# Fitting two helices to a DUF1643 protein

A tyrosine sits on a loop of the DUF1643 domain-containing protein from Helicobacter typhlonius, right beside an arginine. The pair offers a binder an aromatic ring and a positive charge, in a site that is also rich in lysines. Our starting point is a 64-residue minibinder with two helices joined by a short loop.

Target sequence: MQKILFDTYEYNDKCRFVLGNNGKNPLICIGINPSNATNQRSDKTIAKIQKIIQYNGYDGFMMINLCSKISPYPKDIPYKLADCYHNENLRHIENVSKKYPNSDVLACWGNSFYMREYLPQILLDIVNKLGKHRKWFYLKDLTKKGNPRHPLARYIPFNSELKIFDIHSYIAKNQYVKSLSCHTK

Starting binder: VEKIMEKLDKIATELFELKNAVWDVHYDLQDGVDEELNDMLDKIEEAIDDMILAIYKIQKKLMS

Backbone model:
Amino acid sequence: MQKILFDTYEYNDKCRFVLGNNGKNPLICIGINPSNATNQRSDKTIAKIQKIIQYNGYDGFMMINLCSKISPYPKDIPYKLADCYHNENLRHIENVSKKYPNSDVLACWGNSFYMREYLPQILLDIVNKLGKHRKWFYLKDLTKKGNPRHPLARYIPFNSELKIFDIHSYIAKNQYVKSLSCHTK
Amino acid sequence: VEKIMEKLDKIATELFELKNAVWDVHYDLQDGVDEELNDMLDKIEEAIDDMILAIYKIQKKLMS
Repeated sequence: MQKILFDTYEYNDKCRFVLGNNGKNPLICIGINPSNATNQRSDKTIAKIQKIIQYNGYDGFMMINLCSKISPYPKDIPYKLADCYHNENLRHIENVSKKYPNSDVLACWGNSFYMREYLPQILLDIVNKLGKHRKWFYLKDLTKKGNPRHPLARYIPFNSELKIFDIHSYIAKNQYVKSLSCHTK
Repeated sequence: VEKIMEKLDKIATELFELKNAVWDVHYDLQDGVDEELNDMLDKIEEAIDDMILAIYKIQKKLMS
């Protein structure tokens, strides 16, 4: 039976910007790109996030992504930033940030972060929209390449420790790439 | 060069499918996984990621 599973579903014909459930203290979750989940249909990633939030005492979640274009595979992330719908994605993220100015953030974009040179710039813009005051987490451990794991990567029990993710050090490390220097005044 | 890019895209797609299969193994084992088995599966996942990233580096060079 198809019923409404998620009360927040912001999309267009090519993109999913936000999927989630409102609450008093939702967790903001950031992946690399959206899967096929909709407000009427879940998937393994969203099901895992729901178990994580329940265990850790969050009463909702807001799933957003670095790239908003719907694709089952990260290879479909556009080669060029211009094709990423980034400005529209930022508008949706800004609305989430205003509604939930104090929510914690779970980083879960994985090693796919290195697949496109523009992804560090996208992350910086998102961090600026969310604000630097928030607590950032990753689940259990980072990948060997230093990235926060996707919820389905390596068996990570939903009750694993949420560890403080030093987002500022992570961004600074990735700013040694020259392409990052063109994004600020 | 266009046919080469298409062949590389196909290889990358197959590697992502293998990565998803590794994730499905992790998902199905969730109650029976010890840390040694986790580390073995993690090594497989990281090797797949290395191959995917190498393909993208090749594609970037071919497009430059």

The binder's first helix runs past the target's Tyr73 and Lys44, its loop meets Tyr155, and its second helix presents acidic side chains to Arg149 and Lys145. Every structure and binding effect here is computed, and none has been measured. Each candidate mutates the baseline, meaning the best binder so far.

## Glutamate at 59

Is glutamate in place of Gln59 likely to strengthen binding? No, it is probably neutral. Gln59, on the second helix, hydrogen bonds to the target's Tyr79, which glutamate only grazes. Elsewhere, the binder's Asp9 gains a salt bridge to the target's Lys75 but also approaches the like-charged Asp76. These shifts may cancel, and the baseline stays.

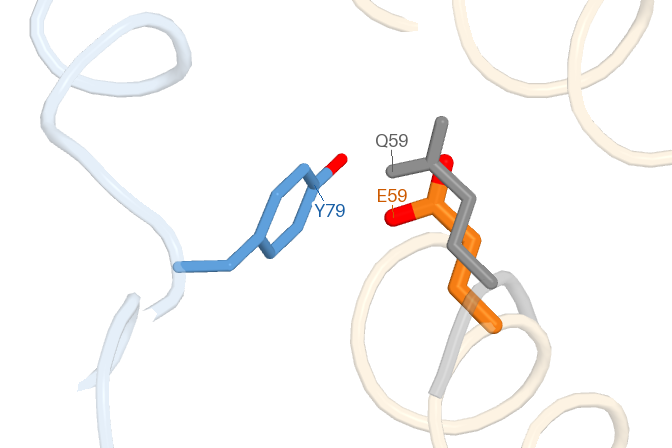
Glutamate in place of Gln59 near Tyr79, with the old side chain gray, the new one orange and target residues blue. In every panel, a dashed line is a polar contact in that particular model; only those that persist from model to model count as bonds in the text.

## Lysine at 45

Does a binder with lysine in place of Glu45 outperform the baseline? No, it is predicted to underperform badly. Glu45, on the second helix, rests against the target's Ala153, and with lysine the binder has no reliable placement. Reversing the charge near the target's Arg154 plausibly causes repulsion, so glutamate stays.

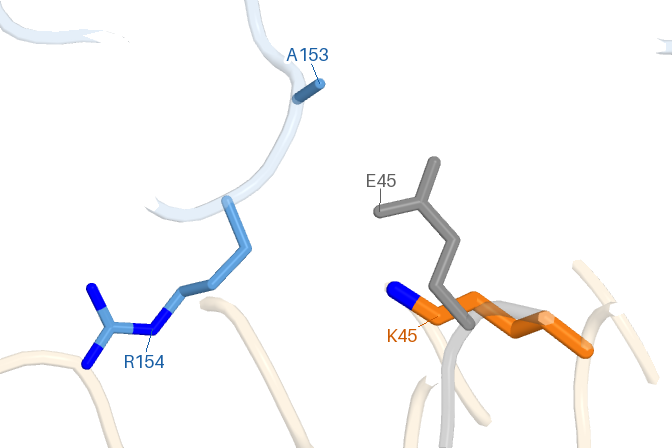
Lysine in place of Glu45, with the target's Ala153 and Arg154.

## Tryptophan at 27

Would a candidate with tryptophan in place of Tyr27 hold the target more or less tightly than the baseline? More tightly, the prediction says. Tyr27, late in the first helix, lies against the target's Lys44. Tryptophan keeps that contact and also reaches Lys48, Leu152 and Phe158. The larger ring seems to cover a patch of hydrophobic groups and lysine stems that tyrosine leaves open. The binder's Asp42 also gains a salt bridge to the target's Arg154. This candidate becomes the baseline.

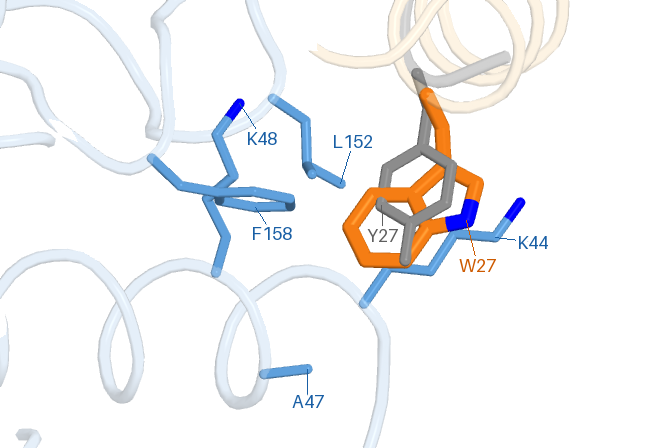
Tryptophan in place of Tyr27, among the target's Lys44, Lys48, Leu152 and Phe158.

## Methionine at 45

If we put methionine in place of Glu45, do we lose affinity? Yes, predicted affinity falls sharply. In this baseline, Glu45 both touches the target's Ala153 and hydrogen bonds to the backbone of Arg154. Methionine cannot make a comparable bond, and no convincing complex emerges. Since methionine is uncharged, repulsion alone cannot explain this position's sensitivity. The mutation is dropped.

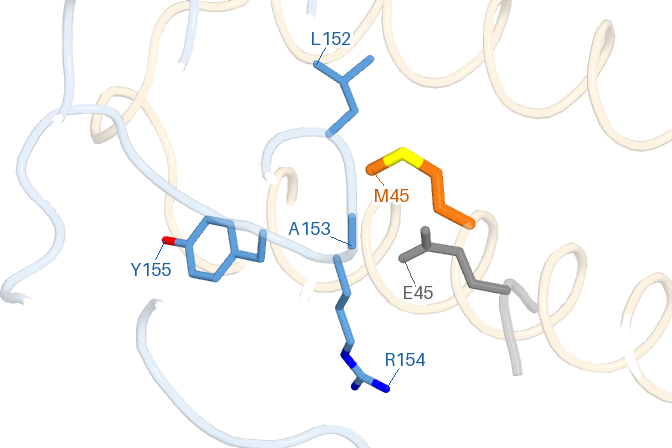
Methionine in place of Glu45, beside the target's Leu152 through Tyr155.

## Glycine at 26

How should glycine in place of His26 rank against the baseline? Far below it in predicted binding. His26, on the first helix, leans on the target's Arg154 and Tyr155 and hydrogen bonds to the Tyr155 backbone. The glycine version finds no dependable pose. It loses the ring and may also loosen the helix, so histidine stays.

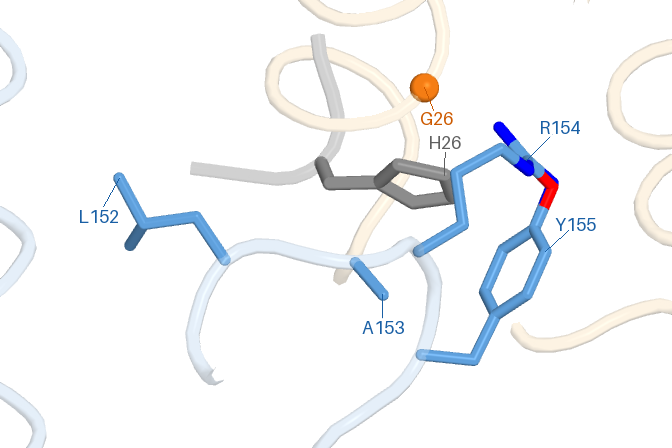
Glycine in place of His26, beside the target's Leu152 through Tyr155.

## Valine at 45

Is valine in place of Glu45 likely to strengthen binding? No, it probably weakens it. Valine gives up glutamate's contacts with the target's Ala153 and Arg154 and merely brushes Tyr155. The binder's Trp27 also slips off Lys44 and Phe158, and its Asp31 loses a backbone hydrogen bond to Tyr155. Glu45 may help seat the wider interface, and it is retained.

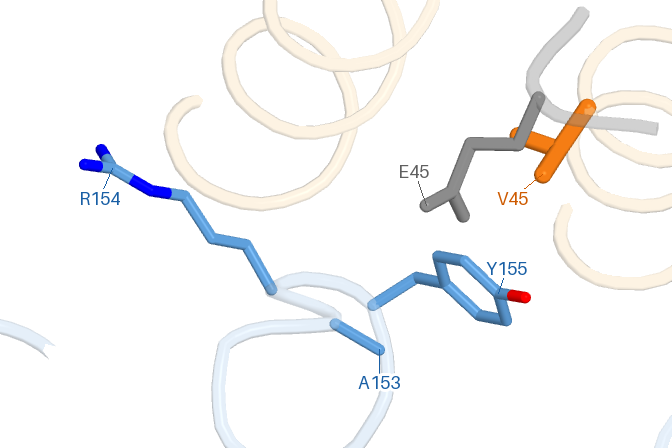
Valine in place of Glu45, near the target's Ala153, Arg154 and Tyr155.

## Glutamine at 35, lysine at 45, methionine at 53

Does a candidate with glutamine in place of Glu35, lysine in place of Glu45 and methionine in place of Leu53 beat the baseline? No, its predicted binding is far worse, and its position is uncertain. Along the baseline's second helix, Glu35 forms salt bridges with the target's Lys140 and Arg154, while Leu53 nestles against Tyr114, Met115 and Lys145. Lysine at 45 does badly alone and could account for this, leaving the other two mutations unresolved. None is kept.

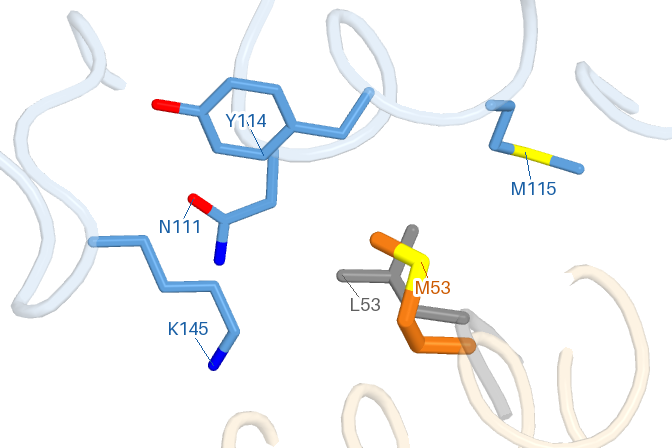
Methionine in place of Leu53, laid onto the earlier design's pose near the target's Tyr114, Met115 and Lys145.

## Isoleucine at 42 and 59, leucine at 49

Would a candidate with isoleucine in place of Asp42, leucine in place of Asp49 and isoleucine in place of Gln59 bind more strongly or more weakly than the baseline? Much more weakly, by prediction. In the baseline, Asp42 pairs with the target's Arg149 and Arg154, Asp49 hydrogen bonds to Asn111, and Gln59 to Tyr79. Hydrocarbon side chains can make none of these bonds, which may be why no credible pose remains. The mutations cannot be judged separately, and all are discarded.

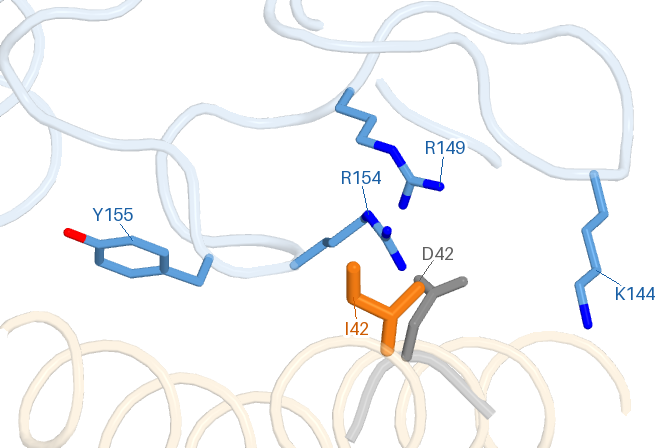
Isoleucine in place of Asp42, laid onto the earlier design's pose near the target's Arg149 and Arg154.

## Arginine at 38

If we put arginine in place of Asn38, do we lose affinity? Yes, it is expected to fall. Asn38, early in the second helix, contacts the target's Arg154 and Tyr155 and hydrogen bonds to the Tyr155 backbone. Arginine keeps only the packing against Tyr155, and the binder's Trp27, Asp31 and Val33 lose contacts too. A long, positive side chain probably fits poorly beside Arg154. The baseline stands.

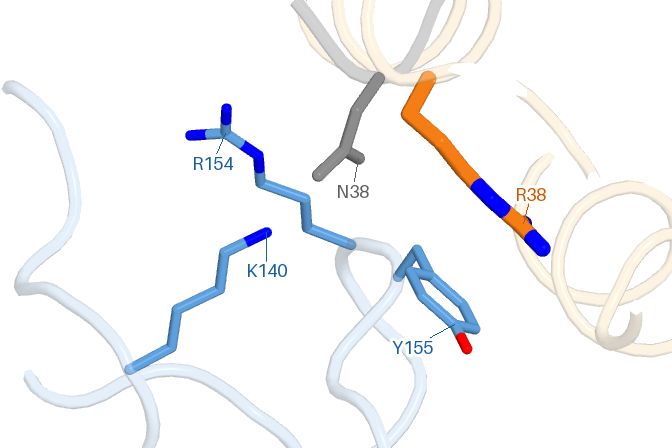
Arginine in place of Asn38, with the target's Lys140, Arg154 and Tyr155.

## Tyrosine at 16, phenylalanine at 27, asparagine at 31

Where should a binder with tyrosine in place of Phe16, phenylalanine in place of Trp27 and asparagine in place of Asp31 rank? Below the baseline in modeled binding. Tyr16 preserves the first helix's packing against the target's Tyr73, Pro74 and Lys75. Phe27, however, holds none of tryptophan's contacts, and Asn31 loses the binder loop's hydrogen bonds to Tyr155. Those losses are the likelier causes, though neither is tested alone. We keep the baseline.

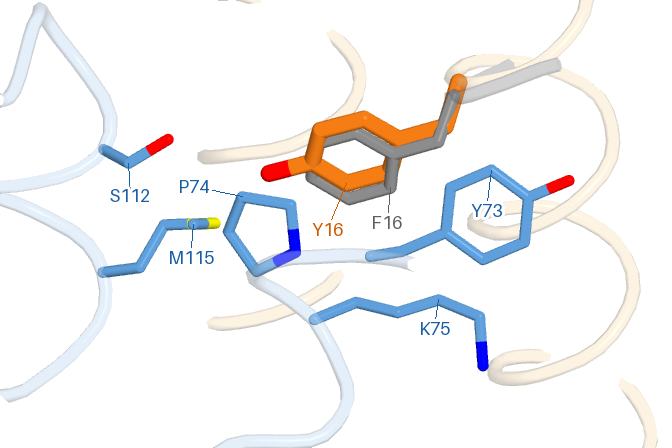
Tyrosine in place of Phe16, by the target's Tyr73, Pro74 and Lys75.

## Tyrosine at 20

Is tyrosine in place of Asn20 likely to strengthen binding? Yes, likely. Asn20, midway along the first helix, hardly reaches the target's Tyr73, whereas tyrosine packs against it. The binder's Gln30 also gains contact with Phe158, while its Asp31 loses its hydrogen bonds to Tyr155. The added aromatic surface appears to outweigh that loss, and this candidate is the new baseline.

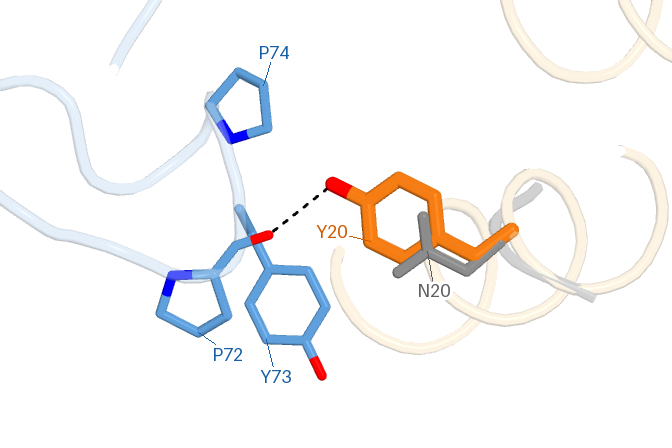
Tyrosine in place of Asn20, next to the target's Pro72, Tyr73 and Pro74.

## Proline at 33, serine at 38, glutamate at 43

Does a candidate with proline in place of Val33, serine in place of Asn38 and glutamate in place of Lys43 outperform the baseline? No, they are predicted to perform alike. Proline maintains the binder loop's contact with the target's Tyr155, and position 43 stays at the fringe of Lys144. Serine largely gives up asparagine's hold on Arg154 and Tyr155, so those contacts look dispensable in this combination. Nothing is carried forward.

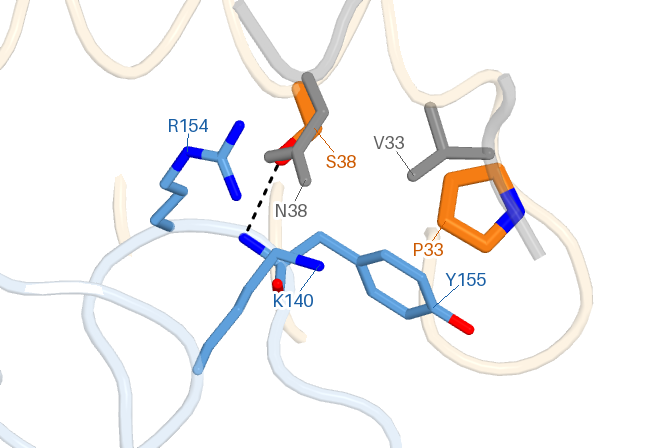
Serine in place of Asn38 and proline in place of Val33, near the target's Lys140, Arg154 and Tyr155.

## Proline at 33

Would a candidate with only proline in place of Val33 bind the target more or less tightly than the baseline? Neither; the prediction is about the same. Both side chains rest on the target's Tyr155, and a loop can often accommodate proline. The binder's Asn38 gains a backbone hydrogen bond to Arg154, while its Gln30 leaves Phe158. Valine stays.

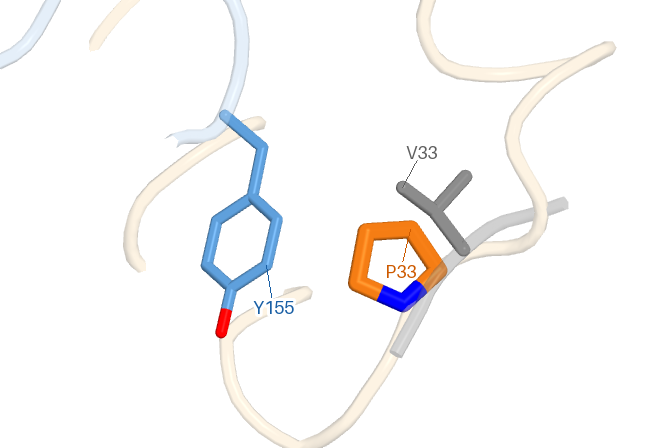
Proline in place of Val33, beside the target's Tyr155.

## Glutamate at 42, asparagine at 43, tryptophan at 53

With glutamate in place of Asp42, asparagine in place of Lys43 and tryptophan in place of Leu53, do we lose affinity? Yes, the predicted loss is large, and the binder has no trustworthy pose. Glutamate keeps the charge that pairs with the target's Arg149 and Arg154 but changes its reach. Tryptophan may crowd the spot leucine occupies against Tyr114 and Lys145, while Lys43 has little contact to lose. The cause is not isolated, and all three are dropped.

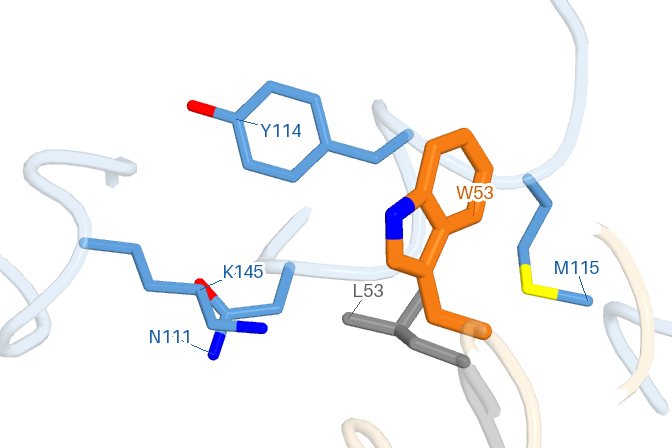
Tryptophan in place of Leu53, near the target's Asn111, Tyr114, Met115 and Lys145.

## Isoleucine at 29, aspartate at 33 and 45

How should isoleucine in place of Leu29, aspartate in place of Val33 and aspartate in place of Glu45 rank? Level with the baseline in predicted binding, so the baseline stays. Position 29 still only skims the target's Tyr155, and Asp33 loses valine's contact with it. Asp45 barely reaches Ala153 and lacks the bond to the Arg154 backbone, while the binder's His26 gains one to the Ala153 backbone. Set beside lysine, methionine and valine, this suggests that negative charge at 45 matters more than that particular bond, although the accompanying mutations could be compensating.

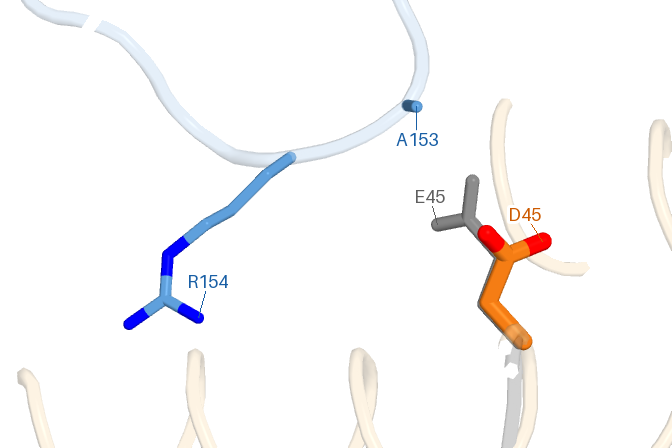
Aspartate in place of Glu45, with the target's Ala153 and Arg154.

## Phenylalanine at 24, proline at 39, arginine at 60

Are phenylalanine in place of Asp24, proline in place of Asp39 and arginine in place of Lys60 likely to strengthen binding? No, they probably weaken it greatly. Arg60 preserves the salt bridge to the target's Glu117. Phe24 trades a salt bridge with Lys44 for simple packing, and Pro39 loses one with Arg154 and may distort the second helix. The binder's Phe16 and Tyr20 also come off Tyr73. New contacts elsewhere, including with Tyr79, do not appear to compensate, and the set is discarded.

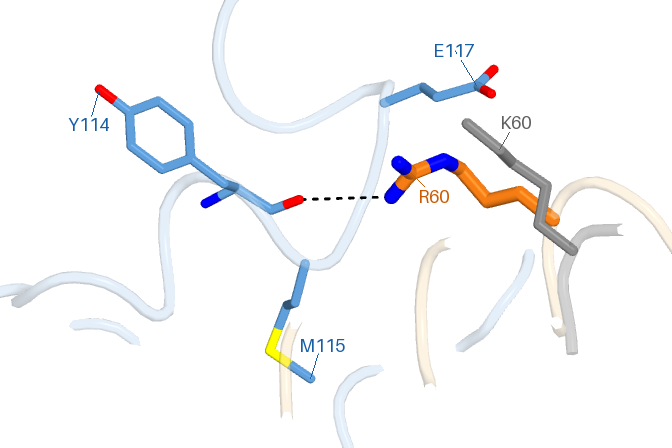
Arginine in place of Lys60, near the target's Tyr114, Met115 and Glu117.

## Methionine at 29, isoleucine at 37, alanine at 56

Does a binder with methionine in place of Leu29, isoleucine in place of Leu37 and alanine in place of Tyr56 outperform the baseline? Yes, it is predicted to. Position 29 remains marginal to the target's Tyr155, position 37 has no lasting target contact, and alanine touches Met115 as tyrosine does. The binder's Glu46 gains packing against Lys145 and loses a bond to the Lys144 backbone. These contacts do not clearly explain the gain, and no single mutation can take credit. All three are kept.

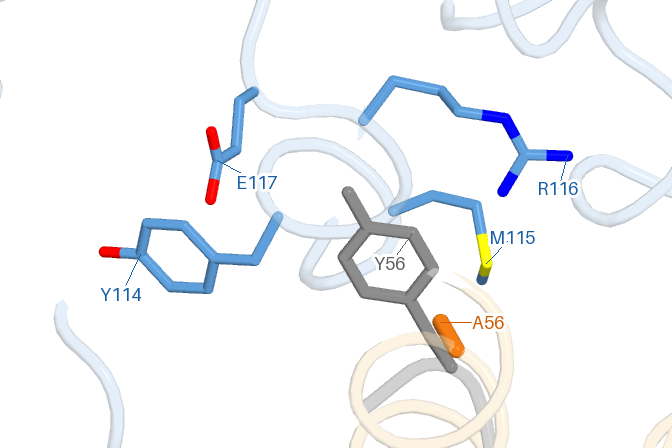
Alanine in place of Tyr56, beside the target's Tyr114 through Glu117.

## The resulting binder

That last candidate is the best overall, with far better predicted binding than the start and a confidently modeled interface. It carries Tyr20, Trp27, Met29, Ile37 and Ala56.

Final binder: VEKIMEKLDKIATELFELKYAVWDVHWDMQDGVDEEINDMLDKIEEAIDDMILAIAKIQKKLMS

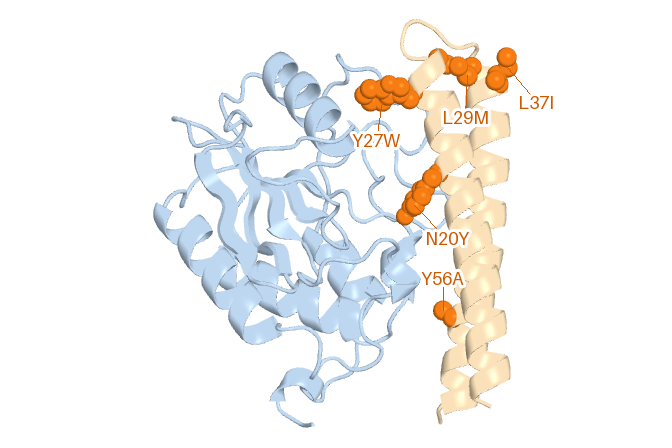
The final complex, with the target pale blue, the binder pale orange and the side chains that differ from the start as orange spheres.

## What this target wants

On the binder's first helix, the predictions favor rings: tryptophan at 27 across the target's Lys44, Lys48, Leu152 and Phe158, tyrosine at 20 alongside Phe16 against the target's Tyr73, and histidine at 26 against Arg154 and Tyr155.

On the second helix, they favor acids facing the target's positive residues, with the clearest evidence at 45. The binder's Glu35, Asp39, Asp42, Glu46 and Asp50 form salt bridges in the final model, though none is tested alone. Farther along, the binder's Leu53 and Ala56 supply nonpolar contact with the target's Met115, and a positive residue at 60 meets Glu117. Positions 33 and 59 look more forgiving.

The predictions argue against positive or hydrophobic residues at 45, arginine at 38 and glycine at 26. Combinations that replace the binder's salt-bridging acids with nonpolar side chains also fare badly, so the favored design adds aromatic packing while keeping those charges in place.